Target: protein MtfA from Planctomycetaceae.

Target sequence: MWKFLQSMIQPSDKSVPLPQEWQKILEANVPYRDSLNREQQERLDVGIRHFVEHKYWEGCNGLTVTDEHRVTIAGHALRLTLGFDDDHFDDVKTILLYPATYQAATKDHMGSGVVVEGQSTRLGEAWYNGPVILSWSDIQSEIRAKRRTRNVILHEFAHLLDFRNGRDADGVPPIESQADAERWLTVMAEDFARLCSECGSRRRPVLDCYGSTNRAEFFAVATEAFFEMPFELRRDWPDLYTEFRRFYQQNPLQVR

Starting minibinder sequence: REMTLDELFERVNELFAEFKANEDDEPEARAIYAEARAVNAEFRERLIAGVERGEFTDDERREFVFQQNFLRRGLYGLYRRLN

Predicted starting complex, target first:
């Protein structure tokens, strides 16, 4: 009985293409998708449909959420998990989207309509995952840039990977092997210290100096560089590149 | 008296509005950003300490963590406008 029922549950999402409007959005706003092979694109597209359909999307400060918003955010966020099995950020329930980069929040908005999820991160000892908060103007400016060097969607969703270890946002995502975790900690500590030193001088490293703020921001900034500037990251920060390739189970230089 | 977490949050939000009003004056915008970072650092430090000491109800903890996520995102946004 169960095997028969499982055989009837075909991957119909794989055989149903995304709406043409969504495909146009992906072509315009999610350029890395064109570099994927067909199997990777199909997996990504299944993930995009799932992500868009299973999140609560709230437009803030007068923004009405559209498919352009949802599909663009999903396409970029799911790059982080493309190497993982069936990981569509299901631990993220709510996305709040603001029109501009810096909005004054009101008390009404902060408390009235937001359901905070993340029971695995209840604050016994760690920050829990609240809603993801994004600014559409930041996203648009990055899409329009001639050379993409920043990706705010990757930045914010990298923090969520960091939180999955059940501790502070400390730049240590979930790593199952003890030996891999120890090597990660060693490389991250050394490279964070290097970044802090270089940003305290007049040097201009490929990693944004915002990553010298703390270990969590270092992980987020390094994630952006790994996916958006992989050649420069490998050239200038090879040990970091190697650790990120192992963690993300992806090699951005192979899809160029 | 020391500001509450809610008062610190409101102060950073005021600084976000001041940044928007002064964005075209780069030295002033950078000074406002530096102050917002300092006030947020105080908010974060006290939130972490209060959680460790068990000072908050579950609802308070959720609200303050949401506030910290909002401030963190806003500060990163201001940084990007300046850099």
């Amino acid at each position: 009985m169960w095997k028969f029922l499982q055989s009837m549950i075909q991957p119909s999402d794989k055989s149903v293409p995304l709406p043409q409007e969504w495909q146009k959005i992906l072509e315009a706003n999610v350029p890395y998708r064109d570099s994927l092979n067909r199997e990777q694109q199909e997996r990504l597209d299944v993930g995009i449909r799932h992500f868009v359909e299973h999140k609560y999307w709230e437009g803030c400060n007068g923004l009405t959420v559209t498919d352009e918003h949802r599909v663009t955010i999903a396409g970029h966020a799911l790059r982080l998990t493309l190497g993982f099995d069936d990981d569509h950020f299901d631990d993220v329930k709510t996305i709040l989207l603001y029109p501009a980069t810096y909005q004054a929040a009101t008390k009404d908005h902060m408390g009235s309509g937001v359901v905070v999820e993340g029971q695995s991160t209840r604050l016994g000892e760690a920050w829990y995952n609240g809603p993801v908060i994004l600014s559409w103007s930041d996203i648009q400016s990055e899409i329009r840039a001639k050379r993409r060097t920043r990706n705010v969607i990757l930045h914010e969703f990298a923090h969520l990977l960091d939180f999955r270890n059940g501790r502070d946002a400390d730049g240590v995502p979930p790593i199952e092997s003890q030996a891999d975790a120890e090597r990660w900690l060693t490389v991250m500590a050394e490279d964070f210290a290097r970044l802090c030193s270089e940003c305290g001088s007049r040097r201009r490293p490929v990693l944004d100096c915002y990553g010298s703020t703390n270990r969590a921001e270092f992980f987020a900034v390094a994630t952006e560089a790994f996916f958006e500037m992989p050649f420069e990251l490998r050239r200038d920060w090879p040990d970091l590149y190697t650790e990120f390739r192992r963690f993300y189970q992806q090699n951005p230089l192979q899809v160029r | 008296r020391e500001m509450t977490l809610d008062e610190l949050f409101e102060r950073v939000n005021e600084l976000f509005a001041e940044f928007k009003a002064n964005e075209d004056d780069e030295p002033e915008a950078r000074a406002i950003y530096a102050e917002a970072r300092a006030v947020n650092a105080e908010f974060r430090e006290r939130l972490i300490a209060g959680v460790e000491r068990g000072e908050f109800t579950d609802d308070e903890r959720r609200e303050f963590v949401f506030q910290q996520n909002f401030l963190r995102r806003g500060l990163y946004g201001l940084y990007r406008r300046l850099n």

All structures and changes in binding described here are computed, not measured.

## Round 1: position 76

The binder's Tyr76, in helix 3, lies against target Val152, His155 and Tyr210 and hydrogen-bonds to Glu224. Which way does predicted binding move with Tyr76 to Ala?

Result: Sharply downward. Ala76 reaches only target Tyr210, and losing both the ring's packing and the hydroxyl's hydrogen bond probably explains the drop. The starting design remains the current lead.

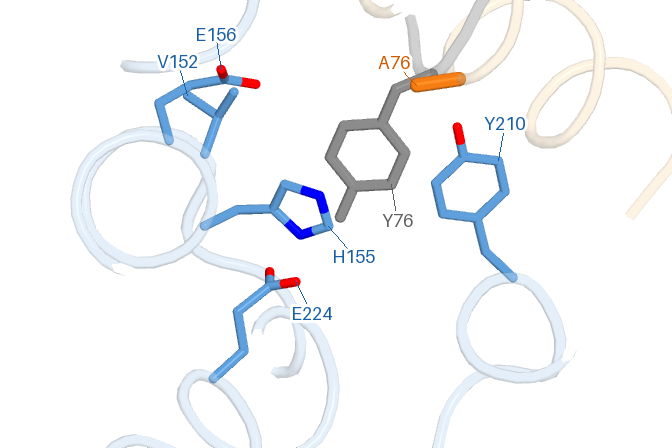
Tyr76 to Ala, with the old side chain gray, the new one orange, and target residues including Val152, His155, Tyr210 and Glu224 blue. Dashes in these pictures mark polar contacts in a single prediction; the description keeps to bonds found in a majority of the models.

## Round 2: position 58

The binder's Asp58, in helix 3, makes no lasting target contact. Is Asp58 to Tyr predicted to strengthen or weaken binding?

Result: Neither; predicted binding stays about the same. Tyrosine finds no steady partner either, and the substitution is not kept.

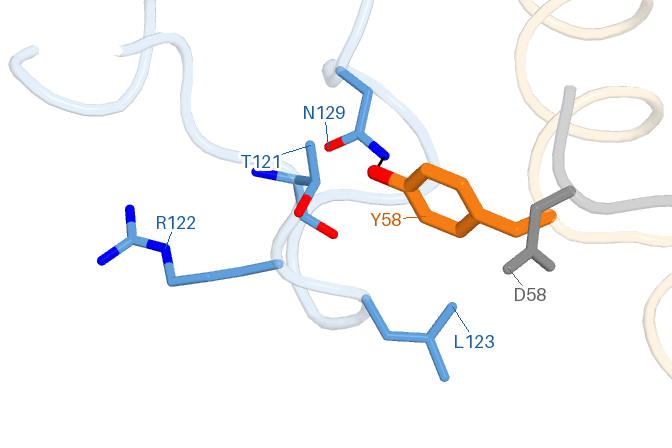
Asp58 to Tyr, with target Thr121, Arg122, Leu123 and Asn129.

## Round 3: positions 61 and 62

In binder helix 3, Arg61 grazes target Tyr128, while Arg62 rests on target Val116 near the like-charged Arg122. Are Arg61 to Ile and Arg62 to Gln bad news for binding?

Result: No, they are good news: predicted binding improves, and this becomes the current lead. Ile61 brushes target Ser120, Thr121, Leu123 and Ala126, and Gln62 keeps the Val116 contact. Binder Leu47 and Ile48 now meet target Leu123, and binder Val65 meets target Ala126. Better hydrophobic packing or less charge repulsion may be responsible, but neither substitution is tested alone.

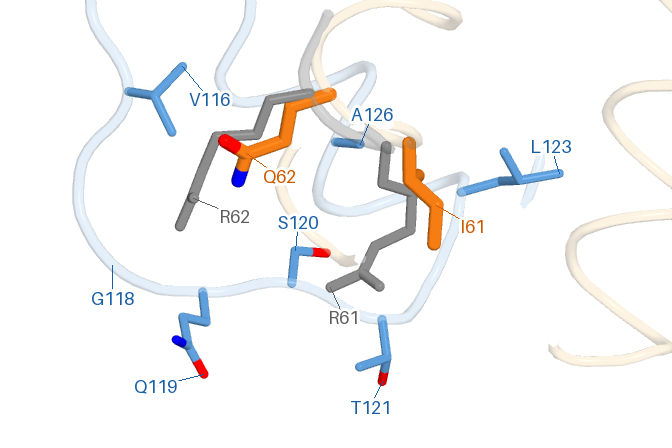
Arg61 to Ile and Arg62 to Gln, with target Val116, Ser120, Thr121, Leu123 and Ala126.

## Round 4: position 66

The binder's Phe66, in helix 3, covers a hydrophobic patch of target Leu96, Met110, Val114, Pro131 and Ile133. Should you prioritize Phe66 to Val?

Result: There is no particular reason to; predicted binding barely changes, and Phe66 stays. Valine retains only target Met110 and Pro131. New contacts elsewhere, including a hydrogen bond from binder Asn69 to the target's Pro131 backbone, may compensate.

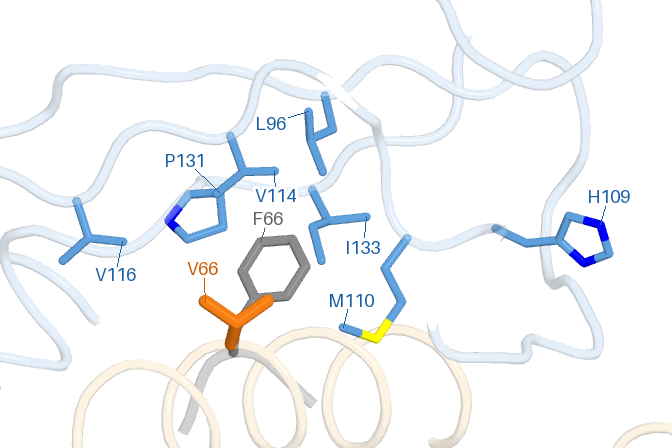
Phe66 to Val, with target Leu96, Met110, Val114, Pro131 and Ile133.

## Round 5: positions 33, 37 and 62

In binder helix 2, Tyr33 skims target Tyr210 and Arg37 has no steady partner; binder Gln62 lies against target Val116. Do Tyr33 to His, Arg37 to Gln and Gln62 to Arg together help or harm?

Result: They help predicted binding, and all three enter the current lead. Gln37 hydrogen-bonds to target Tyr210, while His33 and Arg62 touch what their predecessors did. Binder Arg73 trades its salt bridge with target Glu156 for contacts with Thr101 and Leu134. The Gln37 bond may contribute, though its effect is not isolated. The return of Arg62 suggests that glutamine there is dispensable.

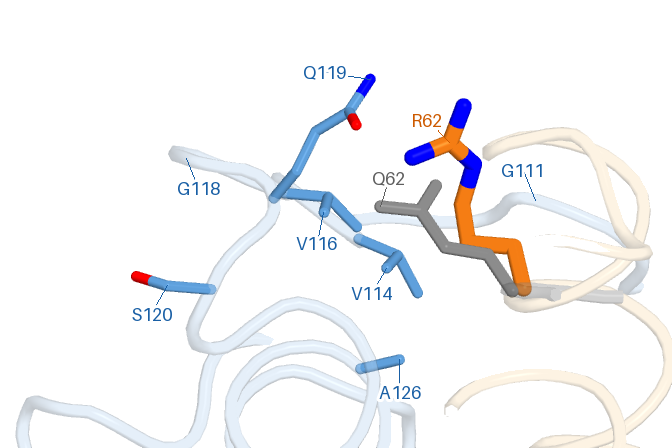
Gln62 to Arg, with target Val114, Val116, Gln119 and Ser120.

## Round 6: position 73

The binder's Arg73, in helix 3, hydrogen-bonds to the backbone of target Thr101 and presses against Ile133 and Leu134. In which direction does Arg73 to Ser move binding?

Result: Upward in the prediction, so Ser73 joins the current lead. Serine touches target Ile133 and hydrogen-bonds to its backbone, while binder Asn69 gains a bond to the target's Pro131 backbone. A small polar residue probably fits this stretch of backbone more easily than a long, charged one.

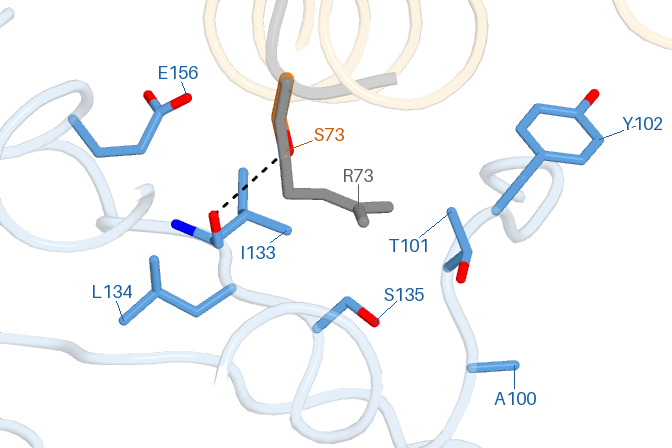
Arg73 to Ser, with target Thr101, Ile133, Leu134 and Glu156.

## Round 7: positions 44, 47 and 57

In binder helix 2, Arg44 hydrogen-bonds to the target's Ala169 backbone and Leu47 grazes target Leu123; the binder's loop residue Thr57 has no steady contact. Are Arg44 to Lys, Leu47 to Tyr and Thr57 to Ser expected to strengthen or weaken binding?

Result: Neither; predicted binding is similar, and none is kept. Lys44 meets target Trp127 and forms a salt bridge with Asp168, while Tyr47 and Ser57 find no steady partners. Binder Ile48 loses target Trp127, so gains and losses may cancel.

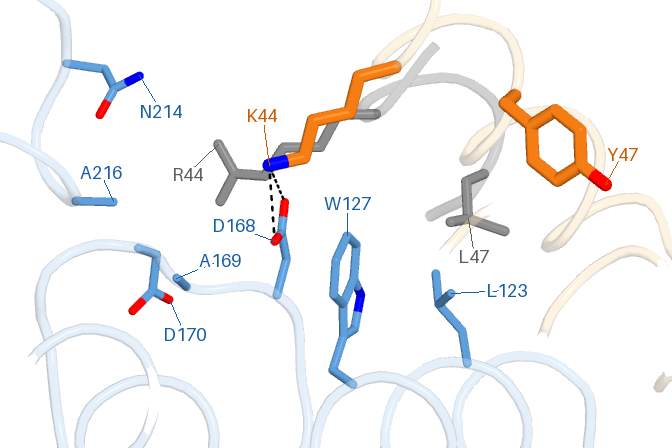
Arg44 to Lys and Leu47 to Tyr, with target Leu123, Trp127, Asp168 and Ala169.

## Round 8: positions 51 and 72

The binder's Val51, in helix 2, touches target Leu123. Its Arg72, in helix 3, forms a salt bridge with target Glu156 and lies against His159. Are Val51 to Trp and Arg72 to Tyr bad news?

Result: Yes, predicted binding is far weaker, and both are dropped. Trp51 spreads over target Thr121, Arg122, Leu123 and Ala126, and Tyr72 hydrogen-bonds to target His155, His159 and Glu217. However, the salt bridge disappears, as do the hydrogen bonds from binder Gln37 and Arg44. These losses may outweigh the new contacts, though neither substitution can be blamed alone.

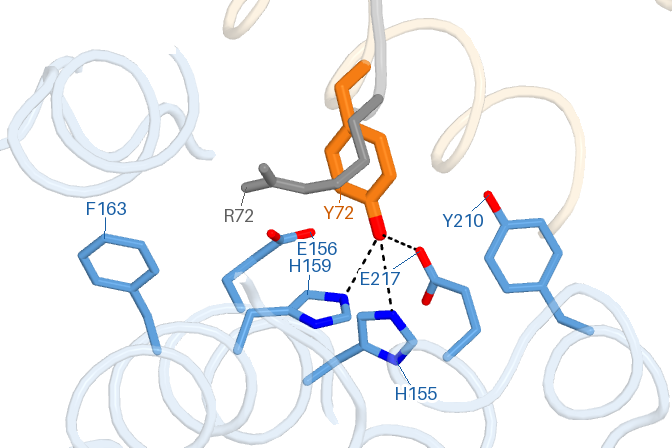
Arg72 to Tyr, with target His155, Glu156, His159 and Glu217.

## Round 9: positions 69 and 81

In binder helix 3, Asn69 hydrogen-bonds to the target's Pro131 backbone, and Arg81 leans on target Thr101. Should you prioritize Asn69 to Met with Arg81 to Asn?

Result: No; predicted binding falls, and the current lead stands. Met69 contacts target Trp127, Gly130 and Pro131, but its side chain cannot donate a hydrogen bond, and Asn81 loses steady contact with the target. Either loss could explain the decline.

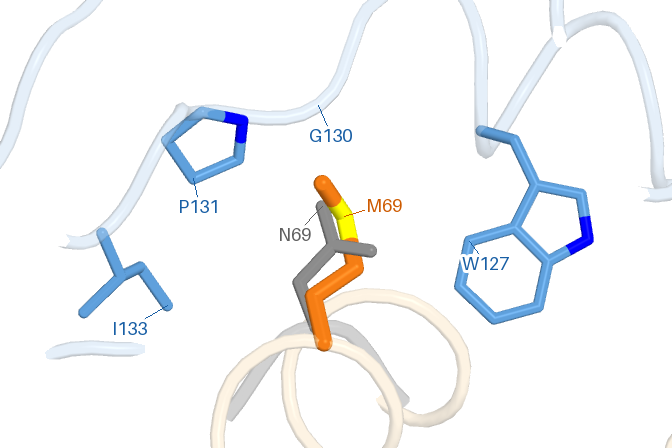
Asn69 to Met, with target Trp127, Gly130, Pro131 and Ile133.

## Round 10: positions 70, 72 and 78

Along binder helix 3, Phe70 sits against target Ala105, Met110 and Ile133, Arg72 engages target Glu156 and His159, and Leu78 touches target Tyr102. Do Phe70 to Ile, Arg72 to Leu and Leu78 to Ala help or harm?

Result: They greatly harm predicted binding and are discarded. The binder shifts on the target, Ile70 and Ala78 make only glancing contacts, and Leu72 has no steady partner. Thinner packing and the missing salt bridge are plausible causes.

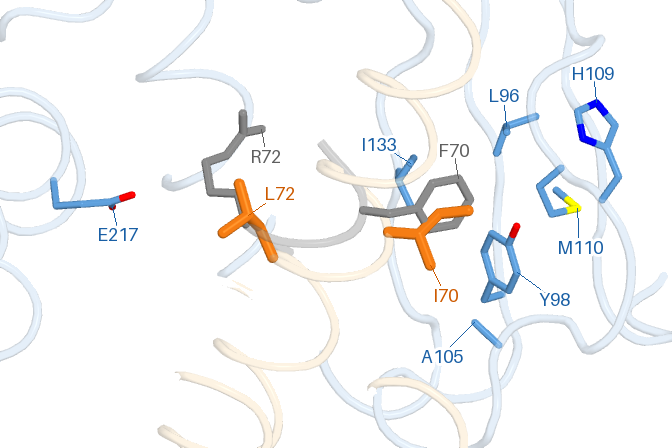
Phe70 to Ile and Arg72 to Leu, with target Tyr98, Ala105, Met110, Ile133 and Glu217.

## Round 11: position 6

The binder's Asp6, in helix 1, forms a salt bridge with target Lys107. Which way does binding go with Asp6 to Trp?

Result: Predicted binding holds about level, so Asp6 stays. Tryptophan lies against target Lys107 and Met110, perhaps replacing the charge pair with packing of similar value.

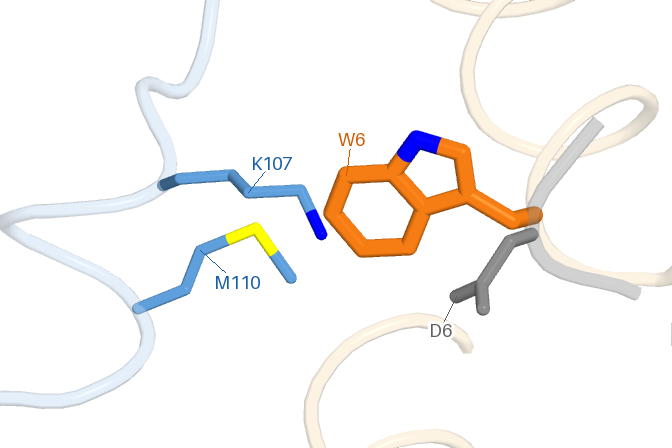
Asp6 to Trp, with target Lys107 and Met110.

## Round 12: position 70

The binder's Phe70 contacts target Ala105, Met110 and Ile133. Is Phe70 to Met predicted to strengthen or weaken binding?

Result: Neither, and Phe70 is retained. Met70 touches target Tyr102, Met110 and Ile133, and its backbone hydrogen-bonds to Tyr102. A flexible hydrophobic chain apparently can stand in for the ring.

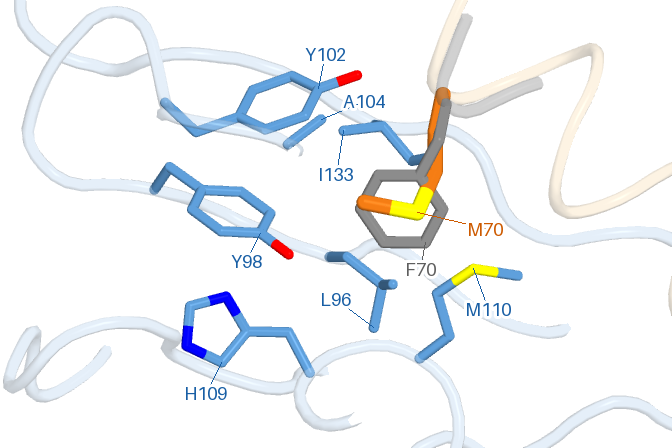
Phe70 to Met, with target Tyr102, Met110 and Ile133.

## Round 13: position 75

The binder's Leu75, in helix 3, only brushes target Tyr210. Is Leu75 to Phe bad news for binding?

Result: Yes, predicted binding drops steeply, and Leu75 stays. Phenylalanine makes the same light contact, which does not explain the drop. Binder Gln37 loses its bond to target Tyr210 and binder Ile48 loses target Trp127, so the larger ring may disturb how the binder's helices sit.

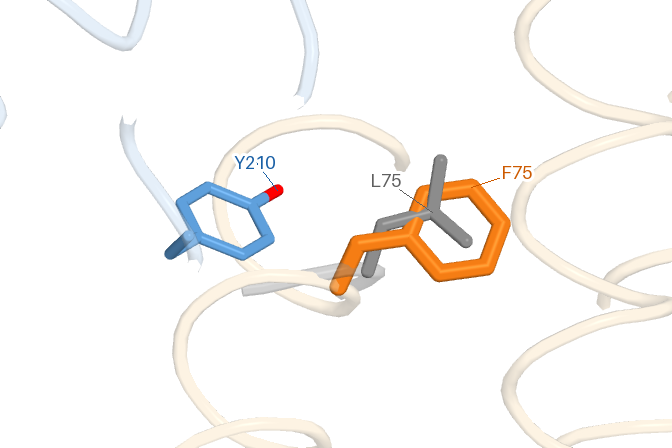
Leu75 to Phe, with target Tyr210.

## Round 14: positions 65 and 68

In binder helix 3, Val65 rests on target Ala126 and Trp127, and Gln68 skims that same tryptophan. Do Val65 to Ala and Gln68 to Phe deserve priority?

Result: Not particularly; predicted binding is about the same, and neither is kept. Ala65 keeps valine's partners and Phe68 settles against target Trp127, but binder Asn69 loses its hydrogen bond, possibly offsetting the aromatic contact.

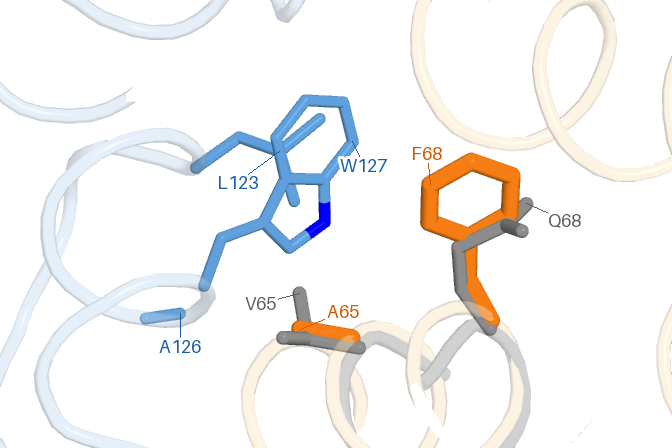
Val65 to Ala and Gln68 to Phe, with target Leu123, Ala126 and Trp127.

## Round 15: position 78

The binder's Leu78 lies against target Tyr102. On its own, does Leu78 to Ala help or harm?

Result: Neither, really, according to the prediction, so Leu78 stays. Alanine still reaches target Tyr102. The loss in round 10 therefore probably comes from position 70, position 72 or the combination of substitutions.

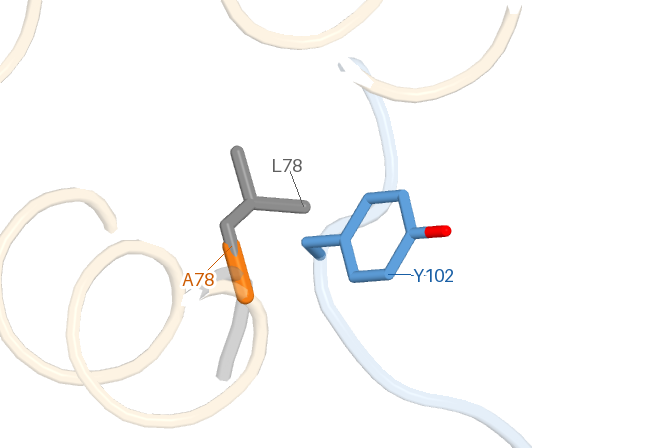
Leu78 to Ala, with target Tyr102.

## What the predictions favor

The best design is the one from round 6, predicted to bind far better than the start. It carries Tyr33 to His, Arg37 to Gln, Arg61 to Ile and Arg73 to Ser.

Final sequence: REMTLDELFERVNELFAEFKANEDDEPEARAIHAEAQAVNAEFRERLIAGVERGEFTDDEIREFVFQQNFLRSGLYGLYRRLN

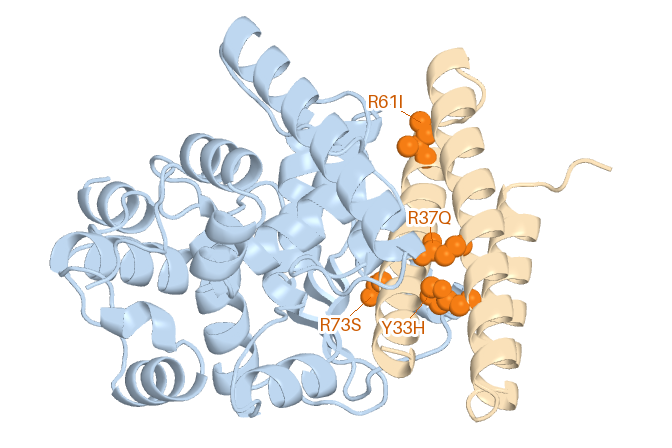
The final complex, with the target pale blue, the binder pale orange, and side chains that differ from the start as orange spheres.

Binder helix 3 carries most of the interface. Single substitutions give the clearest preferences: tyrosine over alanine at 76, reaching target His155 and Glu224; serine over arginine at 73, beside the target's Ile133 backbone; and leucine over phenylalanine at 75. Grouped substitutions more tentatively favor binder Arg72 against target Glu156, hydrogen-bonding amides at binder positions 37 and 69, and hydrophobic Ile61.

Binder positions 66 and 70 cover the hydrophobic surface around target Met110, where valine and methionine, respectively, do about as well as phenylalanine. Binder positions 6, 58 and 78 also tolerate the replacements tried. The predictions argue against stripping the ring from position 76, adding bulk at 75, and combinations that trade the polar side chains at 69 or 72 for hydrophobic or aromatic ones.